Nanobody substitutions at the interface with nuclear transport factor 2

The target was nuclear transport factor 2 from Cyanophyceae: MTTTTYQTPILPDLTVPVVMGYFRSLNAGDCPQTAQYFAPYGELHPPFQGGIVGVEAIEAYLEAEAQSLTCFPEQATVQTAGDGCQLVQVRGHVKTPHFSVPVAWTFNLNSQSQIERVEIRLLASPEQLLELQQFG

The starting nanobody, numbered sequentially along its chain, was: QLQLVESGGGLVQAGGSMRLSCAASGTVTPDAMGWHRQAPGKQRELVAKISDRGTGYDDSVKGRFTISRDNTKNTVYLQMNSLKVEDTAVYYCAAVLQRRWISLYWGQGTQVTVSS

Backbone model:
Amino acid sequence: MTTTTYQTPILPDLTVPVVMGYFRSLNAGDCPQTAQYFAPYGELHPPFQGGIVGVEAIEAYLEAEAQSLTCFPEQATVQTAGDGCQLVQVRGHVKTPHFSVPVAWTFNLNSQSQIERVEIRLLASPEQLLELQQFG
Amino acid sequence: QLQLVESGGGLVQAGGSMRLSCAASGTVTPDAMGWHRQAPGKQRELVAKISDRGTGYDDSVKGRFTISRDNTKNTVYLQMNSLKVEDTAVYYCAAVLQRRWISLYWGQGTQVTVSS
Repeated sequence: MTTTTYQTPILPDLTVPVVMGYFRSLNAGDCPQTAQYFAPYGELHPPFQGGIVGVEAIEAYLEAEAQSLTCFPEQATVQTAGDGCQLVQVRGHVKTPHFSVPVAWTFNLNSQSQIERVEIRLLASPEQLLELQQFG
Repeated sequence: QLQLVESGGGLVQAGGSMRLSCAASGTVTPDAMGWHRQAPGKQRELVAKISDRGTGYDDSVKGRFTISRDNTKNTVYLQMNSLKVEDTAVYYCAAVLQRRWISLYWGQGTQVTVSS
């Protein structure tokens, strides 16, 4: 059943446009645009598997694996280095037709505001996932 | 991709016993497995779960139901003893795989009917 999502998640720091763009394009199913936010050899690290390197590979992965997901970023912290690189840590949840799971994203942005790496962690154990009641 | 096939359901008198089986296809051992049930007009609820960390049960079945698994057959079992009419439901096997992303798999369900 639909958990209320009347709250469109609002990141506390709206000055990180590439991260907001990533979530917006991913949630819209725009895999080419989502992949374009990455640096040319940028890395996407989904849970439980090795990194996916490069814009073309990331686009293919998103087309194959992420189309039924909706991301709800809820909280963010930003650390900016002297050279302009940023570390953005986001917490929220990911929703599918079948379940909702708490998730943490760690974005490493280069000085040109491209995603060099985003690492995705599930904040629930496999036993906890069995307790989720999401039936289609 | 993982397929789950339940068997063992049917009709049983109150006070009786029944054993459900759920075979998982392929060579991959799920990270957690469990049994849910859905009675007419009710929401599906978790009955029992099993993983490398142990087992867990809903309070309504503790002491009566036992979950176990045989990793060599990729099969999980639910032994149901002292059955009550309120245990009547469709029982579904579920499995969680943490391989590429989160994957939650369901079986087709098997009917358990407990008559008084």

Every structure and every effect on binding described here was predicted by computation, and none was measured.

1. A32Y with R99S was predicted to diminish binding greatly relative to the starting design, which remained the template. In CDR1, A32 had rested against target P126 and L130, while R99 in CDR3 only grazed the target's P47–Q49 loop. The variant could not be placed reliably, perhaps because tyrosine overfilled the space available to alanine.

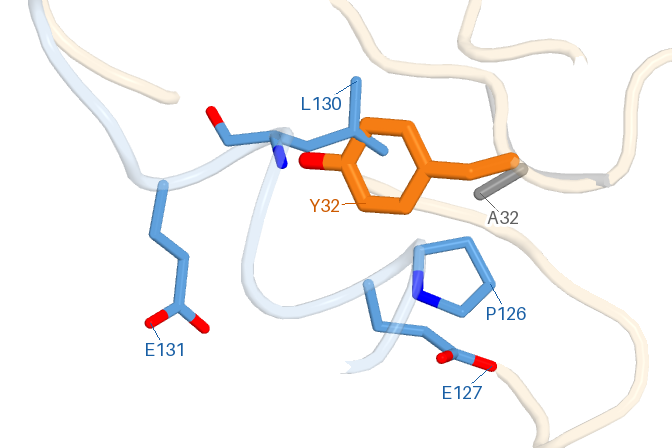
A32Y is overlaid on the template's pose, with the old side chain gray, the new one orange, and target P126, E127, L130 and E131 blue. Dashes in these pictures mark polar contacts in a single prediction; the text follows the consensus of the predictions, so the two can differ.

2. S51R with R99Y was disfavored by the calculation. S51 in CDR2 had hydrogen-bonded to target E127. Arginine could in principle pair with that glutamate, but no dependable pose emerged, and the effects of the two substitutions could not be separated.

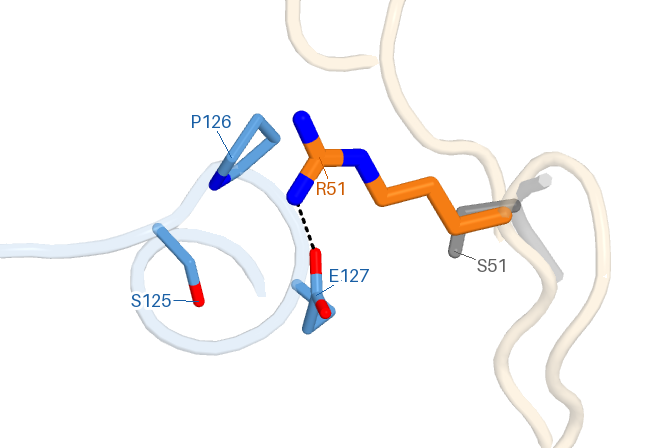
S51R is shown beside target S125, P126 and E127.

3. Q98E left predicted binding essentially unchanged and was not kept. Like glutamine, the similarly shaped glutamate lay against target F48 and P126, suggesting that this CDR3 position tolerated a charge.

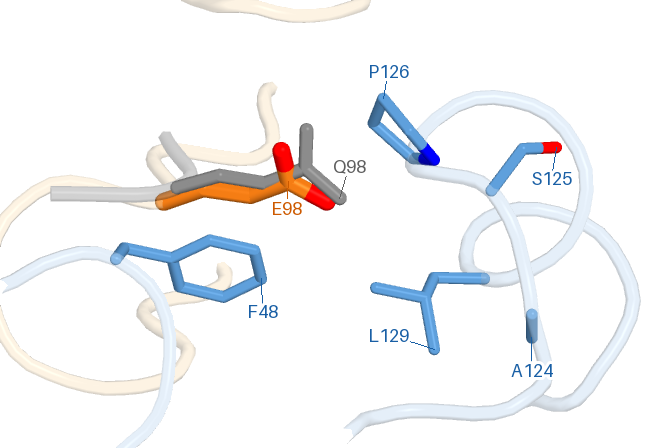
Q98E is shown with target F48, P126 and L129.

4. For V96W with W101I, the predicted effect was strongly negative. Both CDR3 residues had made hydrophobic contacts, V96 with target P126, L129 and L130, and W101 with target P47, L69, V94, I120 and L122. Crowding at the first site or underfilling at the second could explain the loss, though the new arrangement was uncertain.

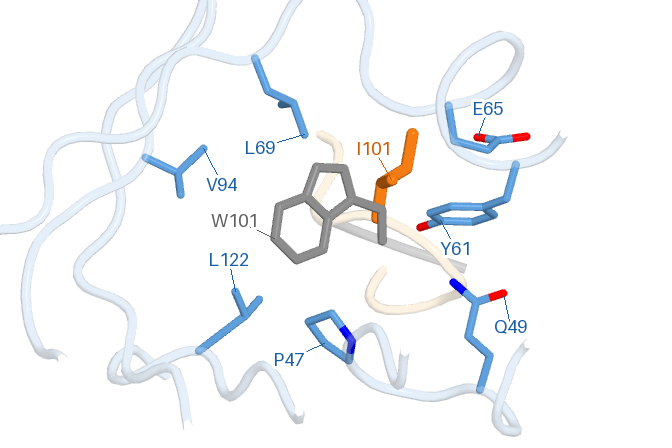
W101I is overlaid on the template's pose near target P47, L69, V94 and L122.

5. D31Y with V96Y made the modelled interaction much weaker. D31 in CDR1 had touched target P126, as had V96, and neither tyrosine could be located with confidence. As in the previous step, an aromatic ring may have been too large for valine's place against the target helix.

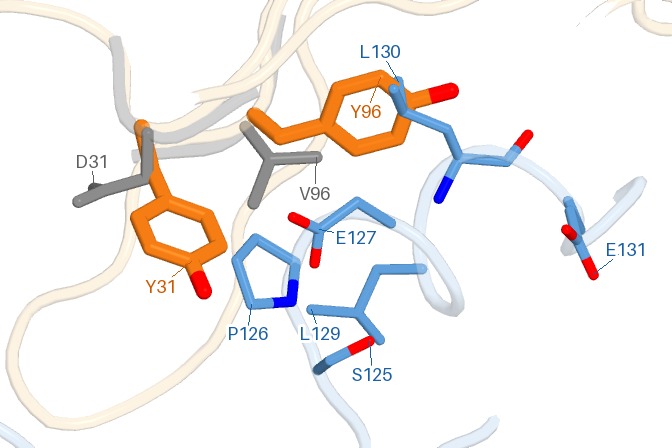
D31Y and V96Y are overlaid on the template's pose near target P126, L129 and L130.

6. The calculation heavily disfavored A32F with A95F. A32 had sat against target P126 and L130, and A95 in CDR3 had just brushed L130. No convincing complex resulted, plausibly because the added bulk held the target helix away.

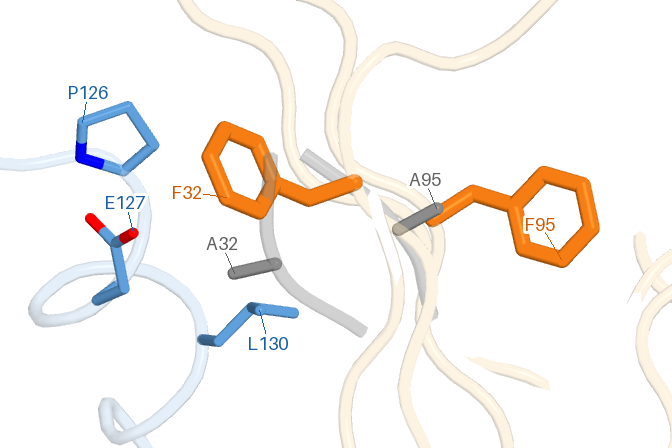
A32F and A95F are shown with target P126, E127 and L130.

7. W101N with I102M was predicted to diminish binding. Next to the tryptophan, binder I102 had contacted target F99, V101, L122 and L129. The new contacts were unresolved. A small, polar asparagine probably suited the tryptophan's hydrophobic site poorly, although methionine may have contributed.

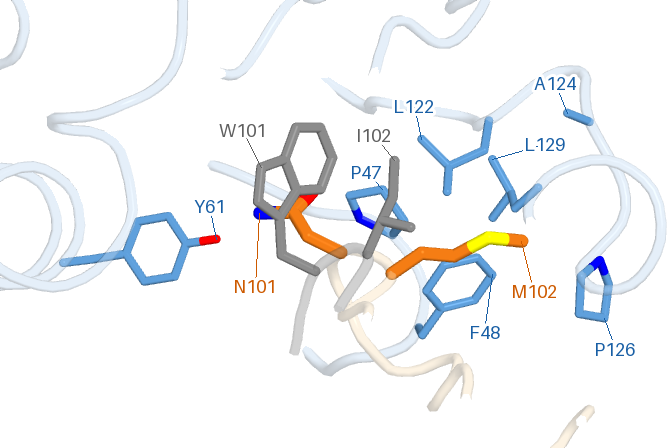
W101N and I102M are overlaid on the template's pose near target P47, F48, L122 and L129.

8. D31G with R100H was about neutral in the calculation, so the template stood. Glycine kept only a glancing contact with target P126. In CDR3, histidine lay against target E65 but lacked arginine's salt bridge to it and the backbone hydrogen bond to target Q49. Those polar links therefore seemed dispensable in this pairing.

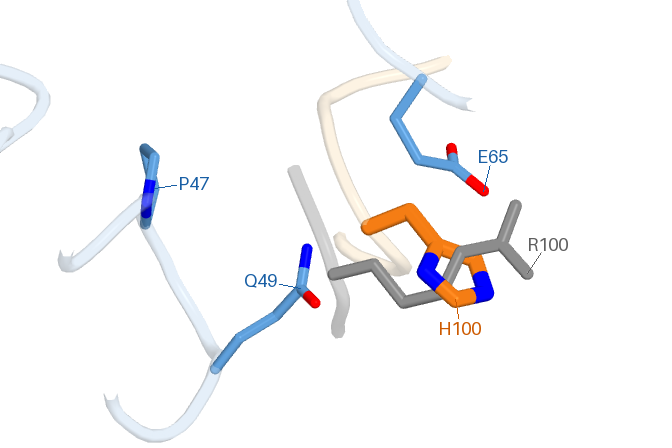
R100H is shown with target P47, Q49 and E65.

9. A32F with Q98W had a large negative predicted effect. Both original residues had touched target P126, with Q98 also reaching target F48, and the variant found no reliable pose. An aromatic residue at binder position 32 was again a suspect, but was not tested alone.

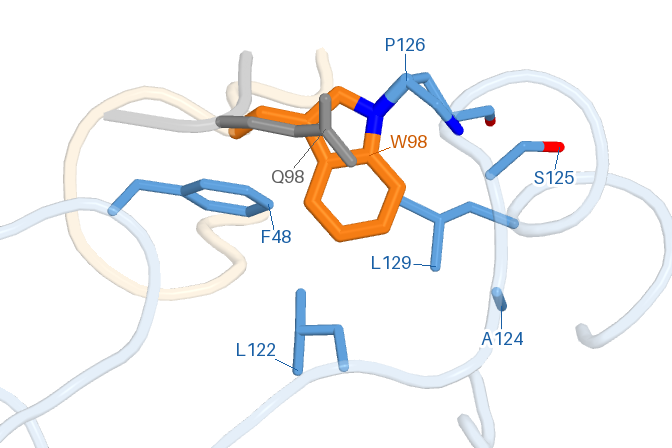
Q98W is shown with target F48, L122, P126 and L129.

10. Q98V made little difference to predicted binding and was not carried forward. The shorter valine still met target F48 but no longer reached P126, implying that glutamine's contact with the proline added little.

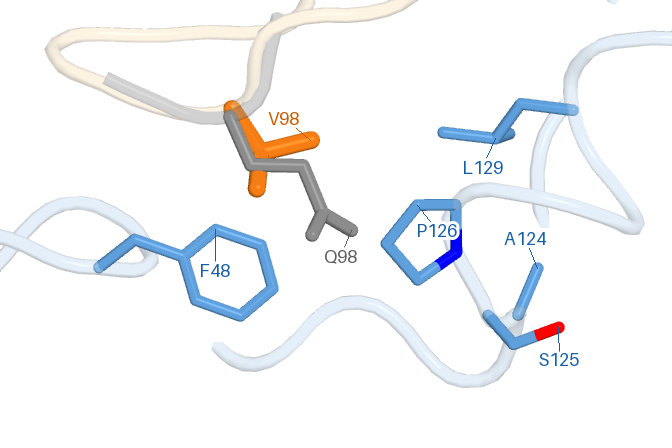
Q98V is shown near target F48, A124 and P126.

11. With A94L and V96Y, the modelled interaction became far weaker. Binder A94, at the base of CDR3, had only skimmed target L130, whereas V96 had nestled against that helix. The pose was uncertain, but another loss with a ring at position 96 supported a size limit there.

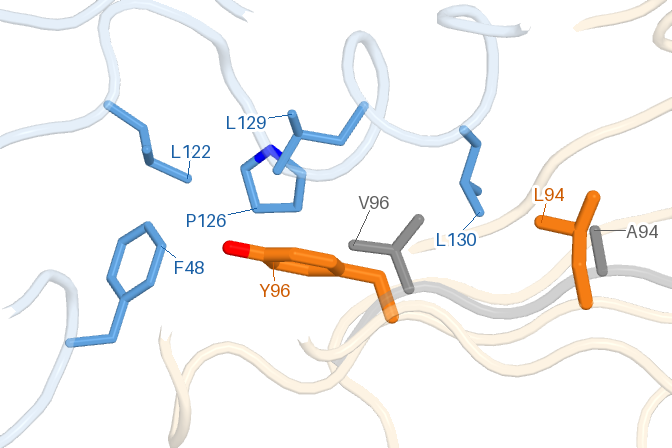
A94L and V96Y are shown with target P126, L129 and L130.

12. R99L with S103E was predicted to boost binding, and this variant became the template. Leucine only grazed target F48, and binder position 103 had no steady contact before or after, so direct contacts did not explain the gain. Elsewhere, binder H36 gained packing against target L130, and binder K49 against target E127.

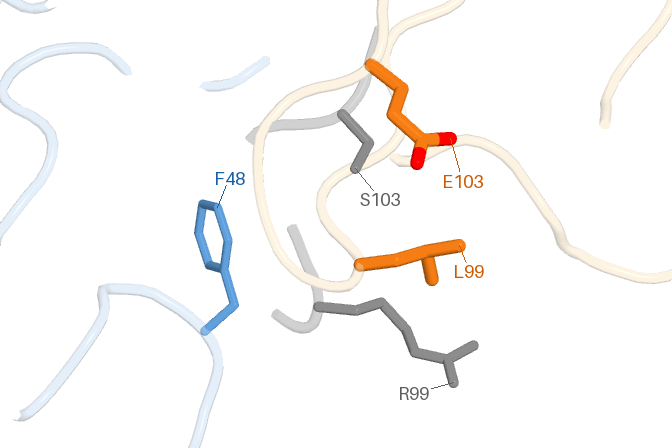
R99L and S103E are shown with target F48.

13. I102P was favored by the calculation and joined the template. Proline kept isoleucine's contacts with target F99, V101, L122 and L129 but not F48, while binder W101 newly reached target V103. Binder H36 lost its packing on target L130, and binder R100 its backbone hydrogen bond to target Q49. Proline restricts the backbone, so it may have held CDR3 in a shape that seated the tryptophan better.

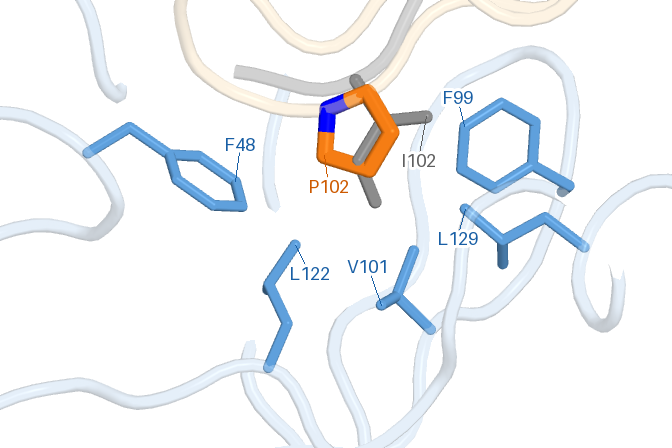
I102P is shown with target F48, F99, V101, L122 and L129.

14. S51Y had no appreciable predicted effect and was not retained. Tyrosine still leaned on target E127 but lost serine's hydrogen bond, while binder H36 regained packing against target L130. Either that bond mattered little or other contacts offset it.

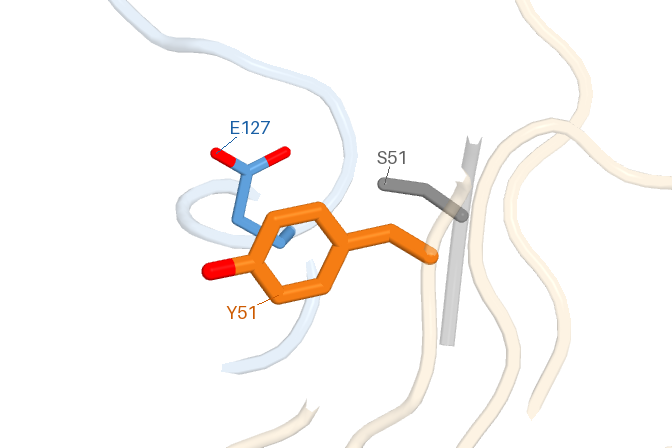
S51Y is shown beside target E127.

15. L97V with Q98D weakened the modelled interaction. Binder position 97 made no stable target contact in either form, and aspartate still met target F48 and P126. Binder P102 lost touch with target V101, hinting at a shift in CDR3, but the contacts offered no clear cause.

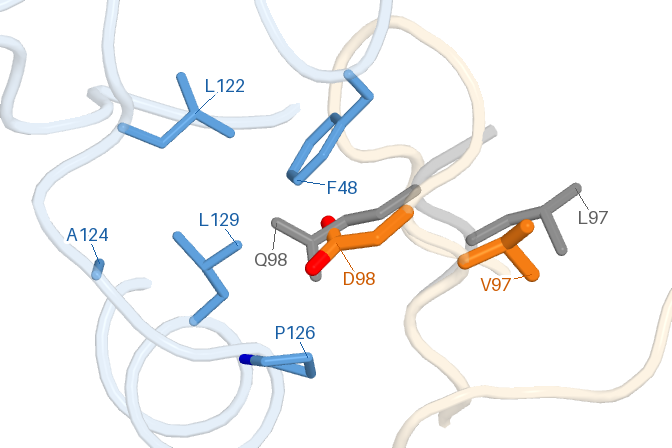
L97V and Q98D are shown with target F48, L122 and P126.

16. The predicted effect of R100K with L104I was positive, and both entered the template. Lysine preserved the salt bridge to target E65 and lay against target Q49. Isoleucine kept leucine's contacts with target F99 and Q133, adding packing and a backbone hydrogen bond to target H98. Binder L46 also reached target L130, while binder P102 lost target V101. The closer fit to the target's H98 loop may have helped, though neither substitution was isolated.

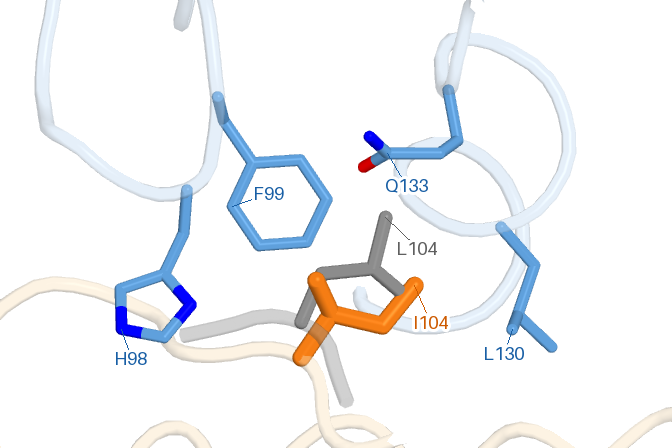
L104I is shown with target H98, F99, L130 and Q133.

17. A32V with G34A, both in CDR1, was predicted to diminish binding. Valine touched target P126, E127 and L130, as alanine had in this template, and binder position 34 still only brushed L130. Among other shifts, binder L46 lost target L130, binder E103 lost target H98, and binder W101 exchanged target V103 for V101. Even modest extra bulk may thus have altered how the nanobody sat.

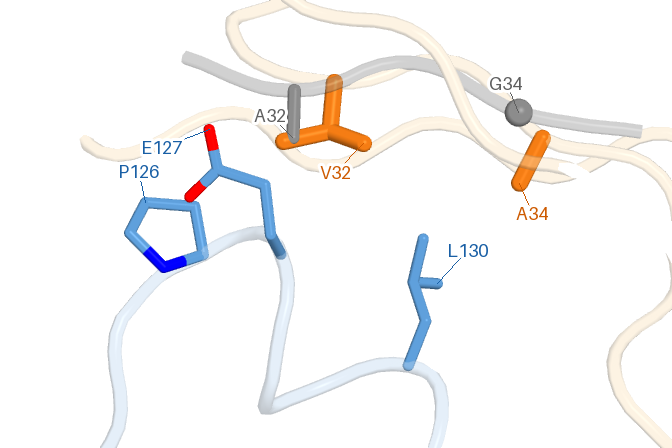
A32V and G34A are shown with target P126, E127 and L130.

18. A32Y with P102E was strongly disfavored by the calculation. A32 had fitted against the target helix and P102 against target F99, L122 and L129, but the variant gave no trustworthy pose. Crowding by tyrosine and a charge in a hydrophobic patch were both plausible causes.

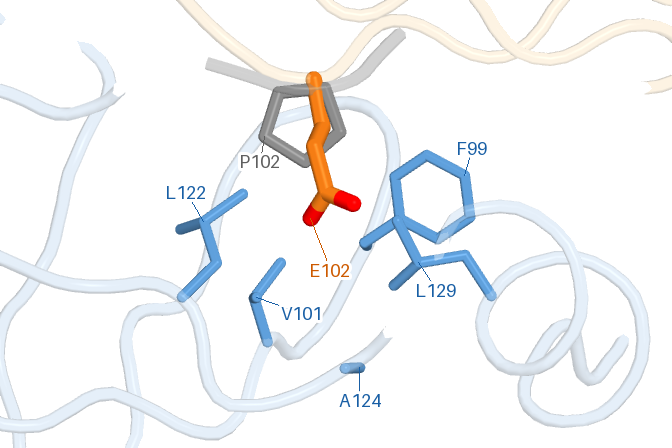
P102E is overlaid on the template's pose near target F99, V101, L122 and L129.

The best design was the template from step 16, carrying R99L, R100K, I102P, S103E and L104I: QLQLVESGGGLVQAGGSMRLSCAASGTVTPDAMGWHRQAPGKQRELVAKISDRGTGYDDSVKGRFTISRDNTKNTVYLQMNSLKVEDTAVYYCAAVLQLKWPEIYWGQGTQVTVSS

Its predicted binding was far better than that of the starting design, and its interface was modelled with moderate confidence.

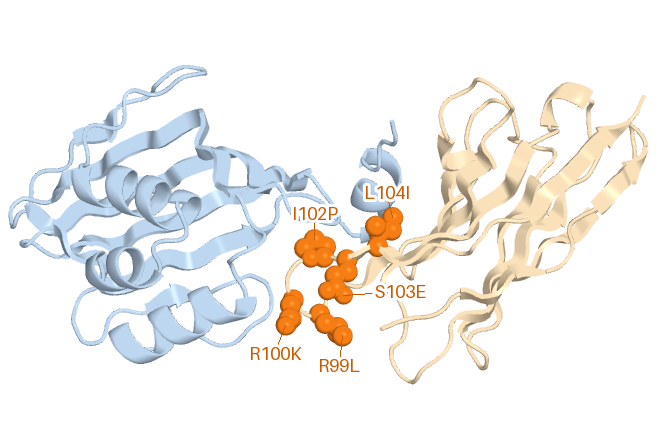
The final complex is shown with the target pale blue, the binder pale orange, and side chains that differ from the start as orange spheres.

Overall, the predictions favored a hydrophobic CDR3 core, with tryptophan at 101 against target P47, L69, V94, V103, I120 and L122, and proline at 102 against target F99, L122 and L129. Lysine at 100 and isoleucine at 104, facing target E65 and H98 respectively, were favored as a pair, as were binder L99 and E103. Along the target's P126–E131 helix, the preferred design kept small side chains at A32 and V96, a hydrogen bond from H36 to the backbone of target L130, and a salt bridge from K49 to target E131.

Binder position 51 tolerated tyrosine, and 98 tolerated glutamate or valine, without predicted gain. The changes to avoid, all inferred from paired substitutions, were added bulk at or around binder positions 32 and 96, a smaller residue at 101, and a negative charge at 102.